Side-chain chemistry at a nanobody interface with a phosphotransferase IIA component

A helical surface that mixes charged side chains with glycine, alanine and tyrosine poses a double problem: a binder must cover the nonpolar patches while compensating any polar groups it takes out of water. The target here, the oligo-beta-mannoside-specific phosphotransferase enzyme IIA component from Bacillota, presents such a surface to a nanobody. All structures and binding outcomes described below are computed rather than measured.

Target sequence: MAEMTEQEEMQVFELITAAGGAKSTFMEALYKAKEGKYDEAEKLFKEADGYFIQGHHAHAAMIEAEGQGVETTVRLVLAHAEDQLMSAELTKTMVEEMIALYKRIDALEEALEQKKQ

Starting nanobody: QVQLVESGGALVQPGGSLRLSCAASGFTVSKSTIRWYRQAPGKEREWVATILLLSLITAYEDSVKGRFTISRDDARNTVYLQMNSLKPEDTAVYYCAKVTFDYWEGSSIDSWGQGTQVTVSS

Predicted starting complex, target first:
């Protein structure tokens, strides 16, 4: 059974941590937006995106190395890191769209109130 | 009992440097995500920097990127904020905060420190 190097294990653990941090923080941003706190939501979204970008860069570096002939051993923990990063990417996209929806709902409600004047 | 105690705030001239400390007790700092916030007079508390649990992964607010560095010393159970090239607009009370991640409910702040005053002025 091929063992991951210590460096590979640290890279995978950092990917999982970056993805998990991003997901939790994207969701925090969404719930602030749900409460109408859009400035807080934007700052949280930027923080989460910072974690996501760091994970994405590490992942892209691994893909590029494989394209240059560096062999990468695939273990269950690496597959898990991959699925967590993809989950964070989907979460980012969905949170972005949902915040846009909340803003649109607020604008429509404001327009309805002005119409009643 | 979870506690966070900030220290190292001082009066410093523009362009100067300062290192803040956030000493933790009642929990292991490396197993928690720690954020630094700051609050200038008359303003809302704003996020500054974060260091993620069990890692060296960090994030910074745009206005401090390249000038501030967050780090962790596991042996001392302490998080640091190294502030370089300080500007008058960095004047604020600086707080550290312990963050809990939750997949379903999102991240939240468990605990705040009491704050340490940083003043950047001639």
């Amino acid at each position: 059974m091929a063992e991951m190097t210590e460096q590979e294990e640290m890279q995978v653990f950092e990917l999982i941590t970056a993805a998990g941090g991003a997901k939790s923080t994207f969701m925090e941003a969404l719930y602030k937006a749900k409460e109408g706190k859009y400035d807080e939501a934007e700052k949280l979204f930027k923080e989460a995106d910072g974690y996501f970008i760091q994970g994405h860069h590490a992942h892209a570096a691994m893909i590029e190395a494989e394209g240059q002939g560096v062999e990468t051993t695939v273990r269950l923990v690496l597959a898990h890191a991959e699925d967590q990063l993809m989950s964070a990417e989907l979460t980012k996209t969905m949170v972005e769209e949902m915040i846009a929806l909340y803003k649109r709902i607020d604008a429509l409600e404001e327009a309805l109130e002005q119409k009643k004047q | 009992q979870v506690q966070l105690v900030e220290s190292g705030g001082a009066l410093v001239q523009p362009g100067g440097s300062l290192r803040l400390s956030c000493a933790a007790s009642g929990f292991t700092v490396s197993k928690s995500t720690i954020r630094w916030y700051r609050q200038a007079p008359g303003k809302e508390r704003e996020w500054v920097a974060t260091i993620l649990l069990l890692s060296l992964i960090t994030a910074y607010e745009d206005s401090v990127k390249g000038r501030f560095t967050i780090s962790r010393d596991d042996a001392r159970n302490t998080v640091y904020l190294q502030m370089n090239s300080l500007k008058p607009e960095d004047t604020a009370v600086y707080y550290c905060a312990k963050v809990t991640f939750d997949y379903w409910e999102g991240s939240s702040i468990d605990s705040w420190g009491q704050g340490t005053q940083v003043t950047v002025s001639s």

Residues are numbered sequentially along each chain, not by an antibody scheme. Each mutant is made from, and compared with, the parent sequence, meaning the best nanobody so far.

The first mutant changes leucine 52 to valine in CDR2, where the leucine rests against the target's Thr17, Gly21 and Tyr51. Predicted binding is greatly reduced, and no reliable complex emerges. Valine is shorter and branches nearer the backbone, so it probably cannot reach the space that the target's Gly21 leaves open.

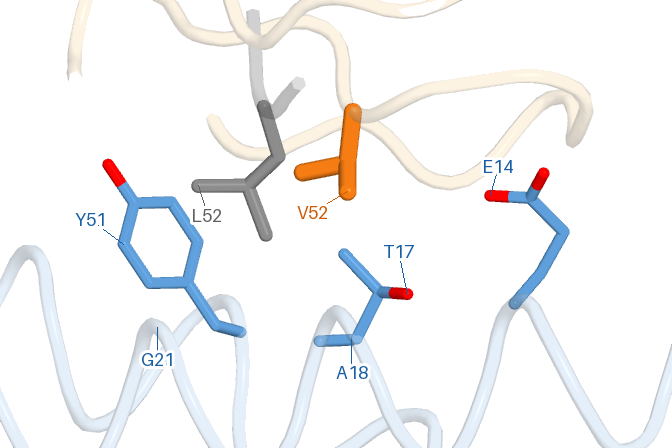
Leucine 52 to valine near the target's Thr17, Gly21 and Tyr51, with the old side chain in gray, the new one in orange and target residues in blue. The close-ups each come from a single predicted structure, whose polar contacts are dashed; the text goes by what most predictions agree on, which may be fewer bonds.

In CDR3, tyrosine 103 to glutamine replaces a ring that lies against the target's Lys23. The substitution is predicted to strengthen binding and is carried forward. Glutamine keeps the packing and adds a hydrogen bond to the lysine, which plausibly outweighs a lost contact between the binder's Leu54 and the target's Phe13.

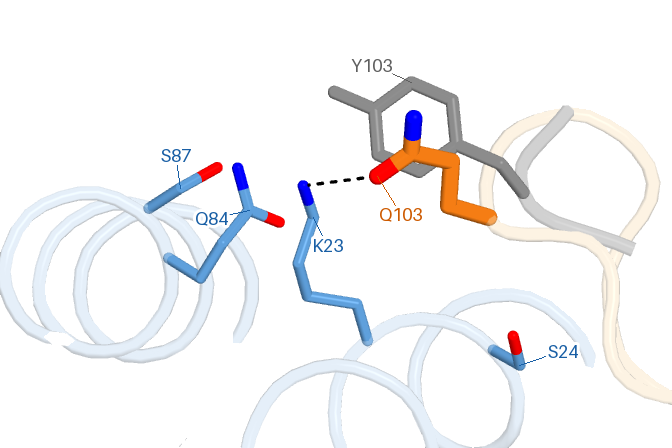
Tyrosine 103 to glutamine, with the target's Lys23, Ser24, Gln84 and Ser87.

Glutamate 105 to arginine reverses the charge of a CDR3 residue that only grazes the target's Tyr31. Predicted binding is essentially unchanged, and the parent sequence stays. Arginine makes the same marginal contact, suggesting that neither charge finds a close partner in this setting.

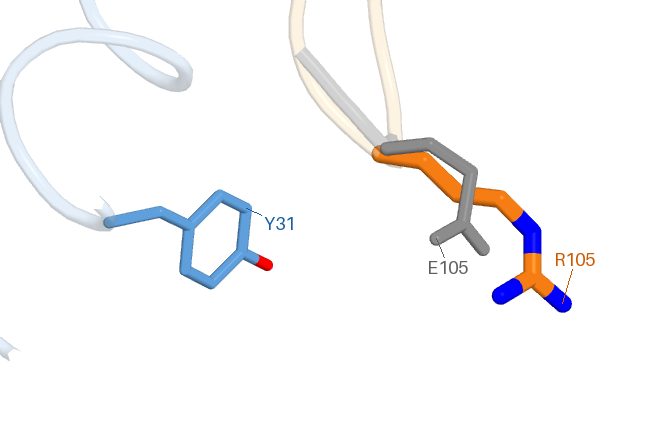
Glutamate 105 to arginine beside the target's Tyr31.

Phenylalanine 101 to tyrosine adds a hydroxyl to a CDR3 ring that covers the target's Gly21 and Ser24. This is predicted to weaken binding severely, leaving the nanobody without a well-defined placement. The polar hydroxyl may be difficult to accommodate so close to the helix.

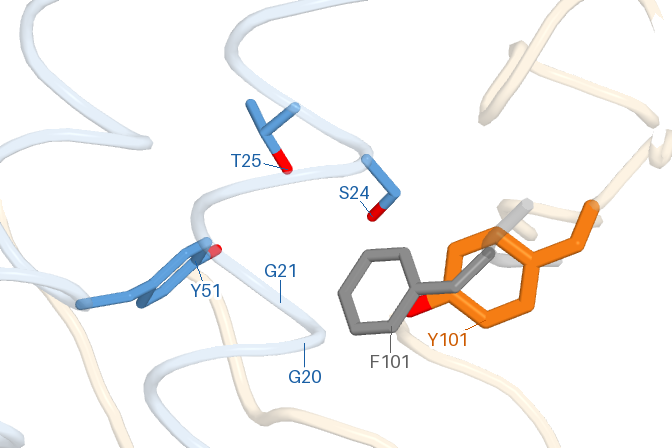
Phenylalanine 101 to tyrosine, with the target's Gly20, Gly21, Ser24, Thr25 and Tyr51.

The next mutant combines leucine 53 to proline in CDR2 with phenylalanine 101 to leucine, glutamine 103 to tyrosine and serine 108 to threonine in CDR3. In the parent sequence, Leu53 and Ser108 brush the target's Thr17 and Glu28 respectively, Phe101 covers its Gly21 and Ser24, and Gln103 bonds to its Lys23. Predicted binding is about the same, and the set is not kept. Leu101 still meets the target's Ser24, while Tyr103 lies on its Lys23 without the hydrogen bond. The binder's Leu52, Leu54 and Ile57 gain packing with the target's Gly21, Phe13 and Thr17 respectively. Gains may offset losses, but an aromatic ring at 101 appears dispensable.

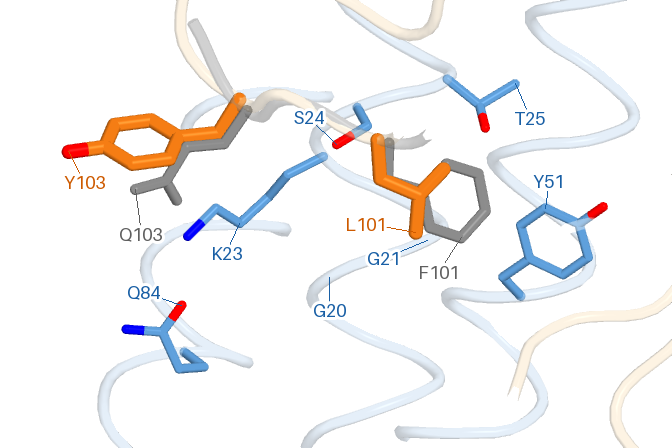
Glutamine 103 to tyrosine and phenylalanine 101 to leucine near the target's Gly21, Lys23 and Ser24.

Made alone, leucine 53 to proline alters the CDR2 residue that lightly touches the target's Thr17. There is no appreciable change in predicted binding, so the parent sequence is retained. Proline sits more closely against that threonine, and the binder's Ser107 gains a hydrogen bond to the target's Thr25, without evident benefit from either contact.

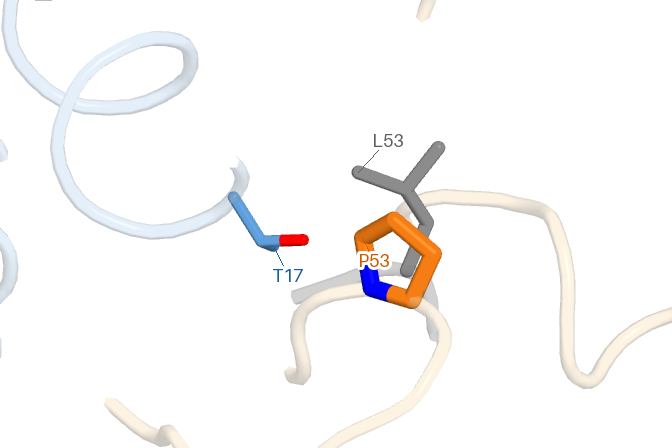
Leucine 53 to proline beside the target's Thr17.

Arginine 35 to histidine replaces a CDR1 residue that forms salt bridges with the target's Glu28 and Glu47. Predicted binding falls sharply, and the modelled complex becomes unreliable. Shorter and mostly neutral, histidine is unlikely to bridge two carboxylates.

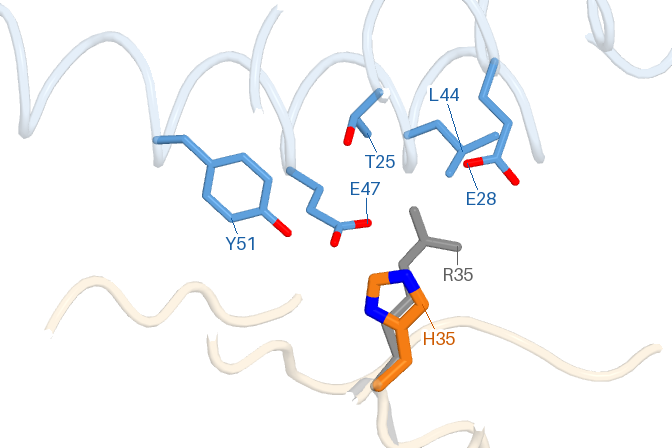
Arginine 35 to histidine near the target's Glu28 and Glu47.

Another mutant joins arginine 35 to lysine and phenylalanine 101 to tyrosine with two CDR2 substitutions, threonine 50 to arginine and serine 55 to tyrosine. Besides the salt bridges and ring packing already described, these involve Thr50, which bonds to the target's Glu47 and leans on its Tyr51, and Ser55, which skims its Glu14 and Thr17. Together they are predicted to weaken binding greatly. No credible pose results, and the loss cannot be apportioned, although Tyr101 is damaging even alone.

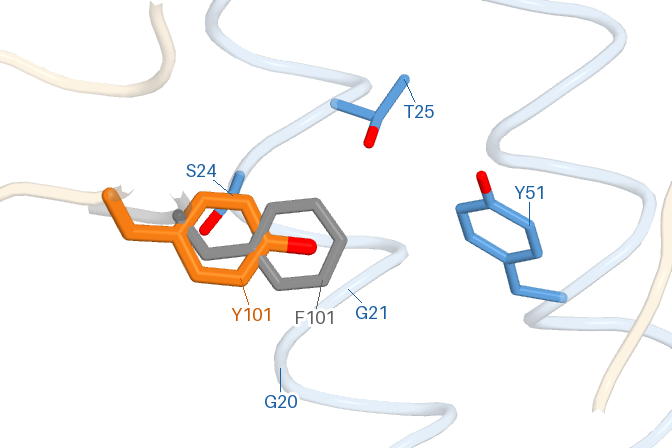
Phenylalanine 101 to tyrosine in the combined mutant, near the target's Gly21 and Ser24.

Arginine 35 to glutamine places an amide where the binder pairs with the target's Glu28 and Glu47. Predicted binding is much reduced, with no dependable arrangement of the chains. Hydrogen-bonding capacity apparently cannot stand in for arginine's charge and reach.

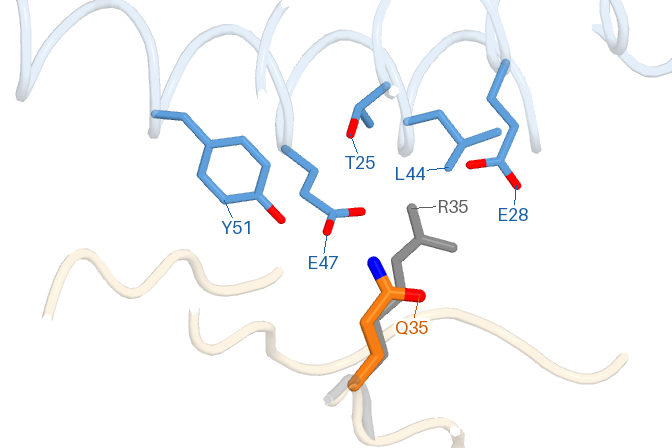
Arginine 35 to glutamine, with the target's Thr25, Glu28 and Glu47.

Glycine 106 to lysine adds a long side chain where CDR3 passes lightly over the target's Ser24, Met27, Glu28 and Tyr31. A large reduction in predicted binding follows, and the pose is uncertain. The loop may lack room for a side chain here, or may need backbone angles that favor glycine.

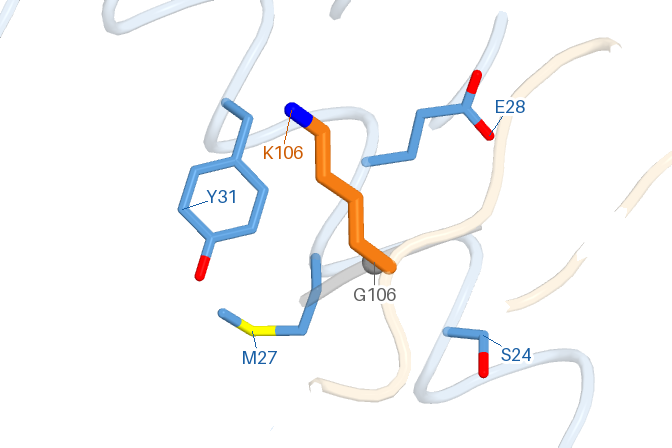
Glycine 106 to lysine among the target's Ser24, Met27, Glu28 and Tyr31.

Arginine 35 to serine, threonine 50 to arginine, phenylalanine 101 to aspartate and serine 107 to threonine are then made together. The first three positions engage the target's glutamate pair, Tyr51, Gly21 and Ser24. In CDR3, Ser107 lies against the target's Ser24, bonds to it backbone to backbone, and also hydrogen-bonds to its Glu28. Predicted binding is severely reduced, with no convincing complex. Lost salt bridges and a charge placed at 101 are both plausible causes, but neither is isolated.

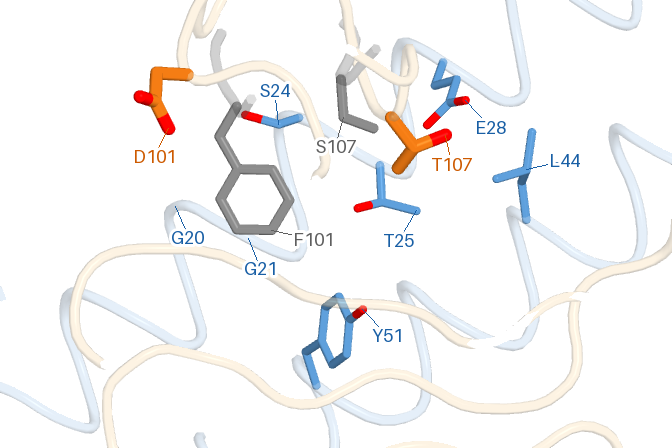
Serine 107 to threonine and phenylalanine 101 to aspartate near the target's Gly21, Ser24 and Glu28.

Serine 107 to aspartate changes only the residue bonded to the target's Ser24 and Glu28. It is predicted to weaken binding drastically, and no new contacts can be assigned with confidence. A carboxylate in place of the hydroxyl would probably repel that glutamate.

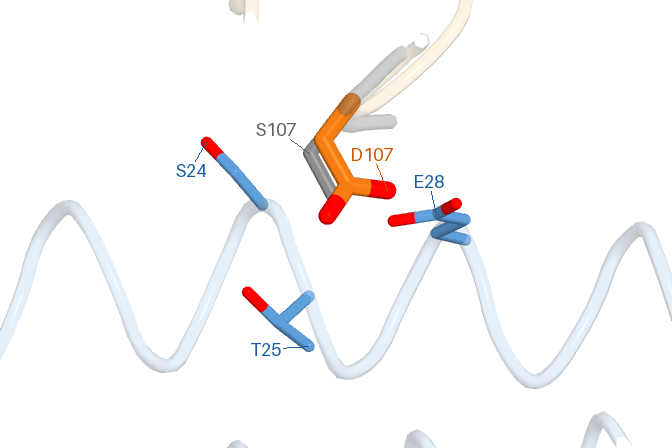
Serine 107 to aspartate, with the target's Ser24, Thr25 and Glu28.

Isoleucine 57 to leucine moves the branch point of a CDR2 side chain nestled among the target's Glu14, Ala18, Tyr51 and Gln54. Predicted binding is reduced. Of those partners leucine keeps only Ala18, suggesting that shape matters here in addition to hydrophobicity.

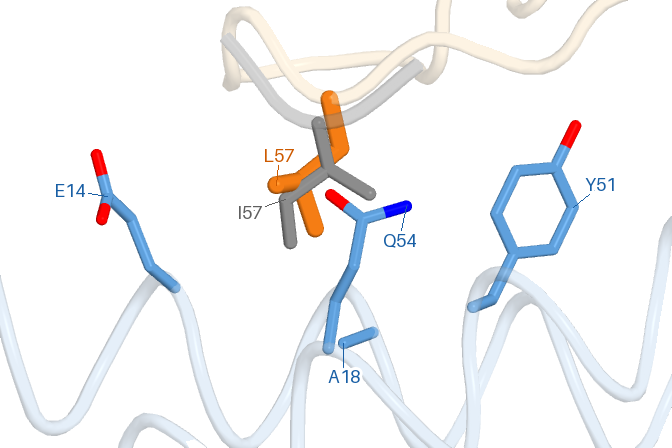
Isoleucine 57 to leucine among the target's Glu14, Ala18, Tyr51 and Gln54.

A further mutant carries arginine 35 to glutamate, serine 55 to asparagine, leucine 56 to asparagine and glycine 106 to arginine. Arg35 holds the target's glutamate pair, whereas Ser55 and Leu56 in CDR2 make glancing contact around its Glu14, and Gly106 around its Met27. Binding is predicted to be far weaker, and no pose is trustworthy. Charge repulsion at 35 and crowding at 106 could each contribute.

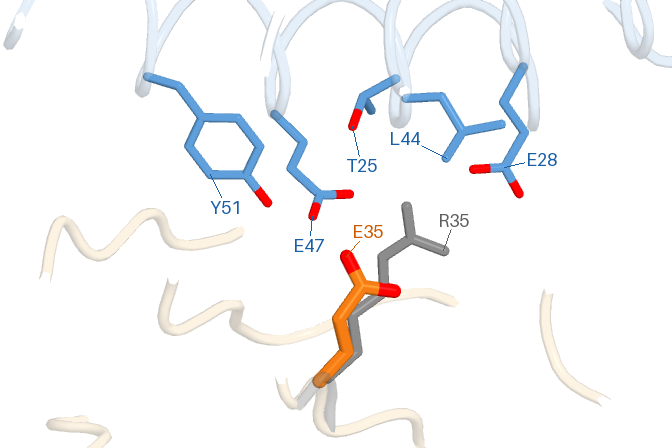
Arginine 35 to glutamate near the target's Glu28, Leu44 and Glu47.

Phenylalanine 101 to asparagine exchanges the ring over the target's Gly21 and Ser24 for a small amide. Predicted binding drops steeply, and the nanobody's placement is unresolved. As with tyrosine, a polar group seems ill suited to this patch.

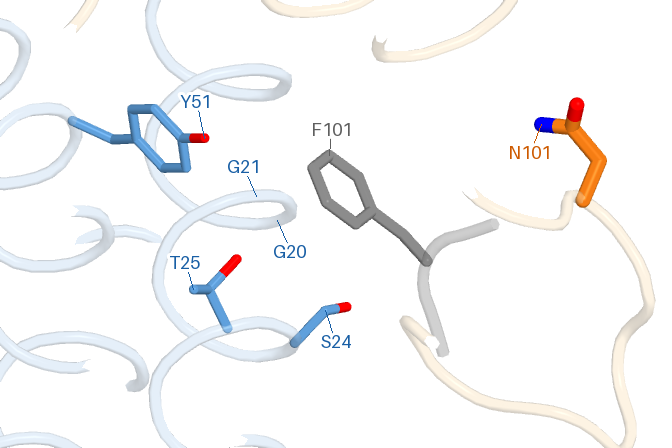
Phenylalanine 101 to asparagine near the target's Gly21, Ser24 and Tyr51.

Leucine 53 to proline, leucine 54 to glycine, leucine 56 to aspartate and phenylalanine 101 to proline form the next mutant. The three CDR2 leucines only graze the target's Thr17 or Glu14, while the phenylalanine covers its Gly21 and Ser24. Predicted binding is improved, and all four substitutions enter the parent sequence. Pro53 and Pro101 merely brush the target's Thr17 and Ser24 respectively, and Gly54 and Asp56 make no persistent contact. The binder's Leu52 and Ile57 gain packing with the target's Gly21 and Thr17, but Thr50 loses the target's Tyr51 and Trp104 loses a backbone hydrogen bond to the target's Tyr31. These contacts do not clearly explain the gain. Altered loop shape might, but no single substitution can be credited.

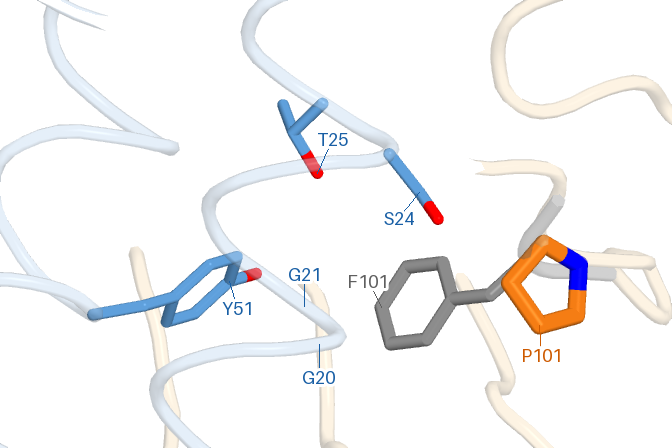
Phenylalanine 101 to proline near the target's Gly21, Ser24 and Thr25.

In this parent sequence, glutamate 105 to arginine again replaces a residue at the fringe of the target's Tyr31. The substitution is predicted to strengthen binding and is kept. Arginine makes only faint contact with the target's Met27 and Tyr31, while the binder's Thr50 regains its packing against the target's Tyr51. No new salt bridge accounts for the gain, which apparently depends on the altered loops.

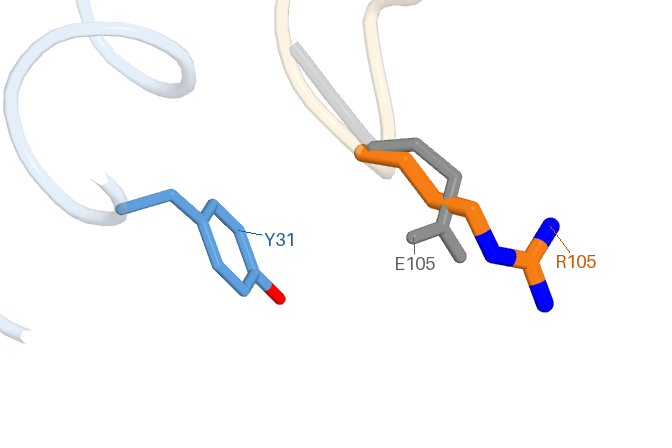
Glutamate 105 to arginine, shown with the target's Tyr31.

Leucine 52 to aspartate introduces a charge where CDR2 presses on the target's Thr17, Gly21 and Tyr51. Predicted binding is greatly reduced, and no reliable pose remains. The likely cost is lost nonpolar packing, together with stripping water from an unpaired carboxylate.

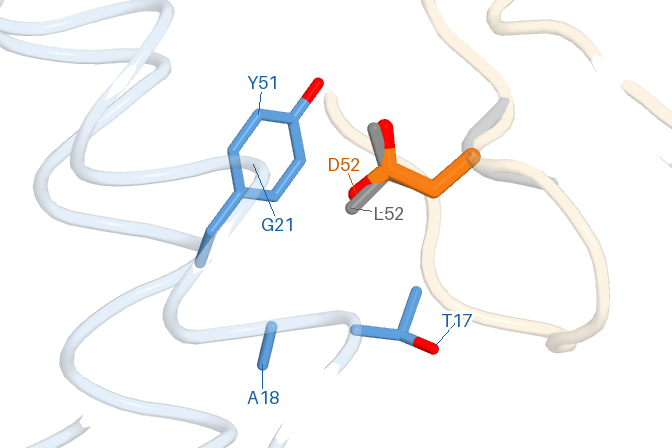
Leucine 52 to aspartate among the target's Thr17, Ala18, Gly21 and Tyr51.

The best design overall therefore carries Pro53, Gly54, Asp56, Pro101, Gln103 and Arg105. Its predicted binding is much improved over the starting nanobody, although confidence in the modelled interface is only moderate.

Final nanobody: QVQLVESGGALVQPGGSLRLSCAASGFTVSKSTIRWYRQAPGKEREWVATILPGSDITAYEDSVKGRFTISRDDARNTVYLQMNSLKPEDTAVYYCAKVTPDQWRGSSIDSWGQGTQVTVSS

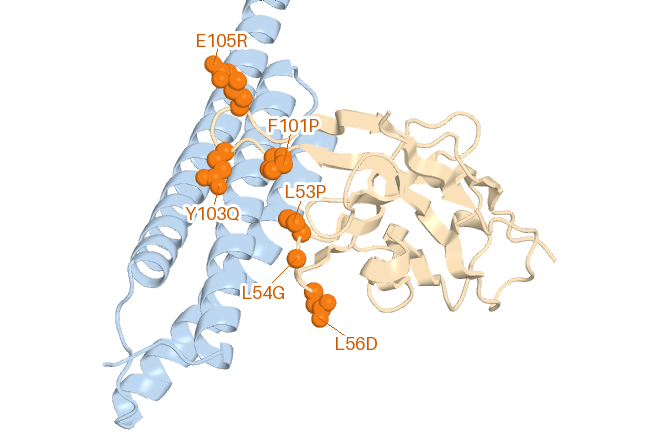
The whole final complex, with the target in pale blue, the binder in pale orange and side chains that differ from the start as orange spheres.

For this target, the predictions favor a binder with arginine at 35 to bridge the target's Glu28 and Glu47, supported by the binder's Trp47 and Thr50. They favor leucine at 52 and isoleucine at 57, whose nonpolar shapes fit around the target's Thr17, Ala18, Gly21 and Tyr51. In CDR3 they favor glutamine at 103 to bond with the target's Lys23, glycine at 106, and a small neutral serine at 107 against the target's Ser24 and Glu28. Position 101 appears to need a nonpolar residue, though not necessarily an aromatic one; proline there is supported only together with the CDR2 substitutions, and arginine at 105 helps only in that background. The predictions argue against removing the positive charge at 35, shortening or charging 52, moving the branch at 57, and placing a polar group at 101, a long side chain at 106 or an acid at 107.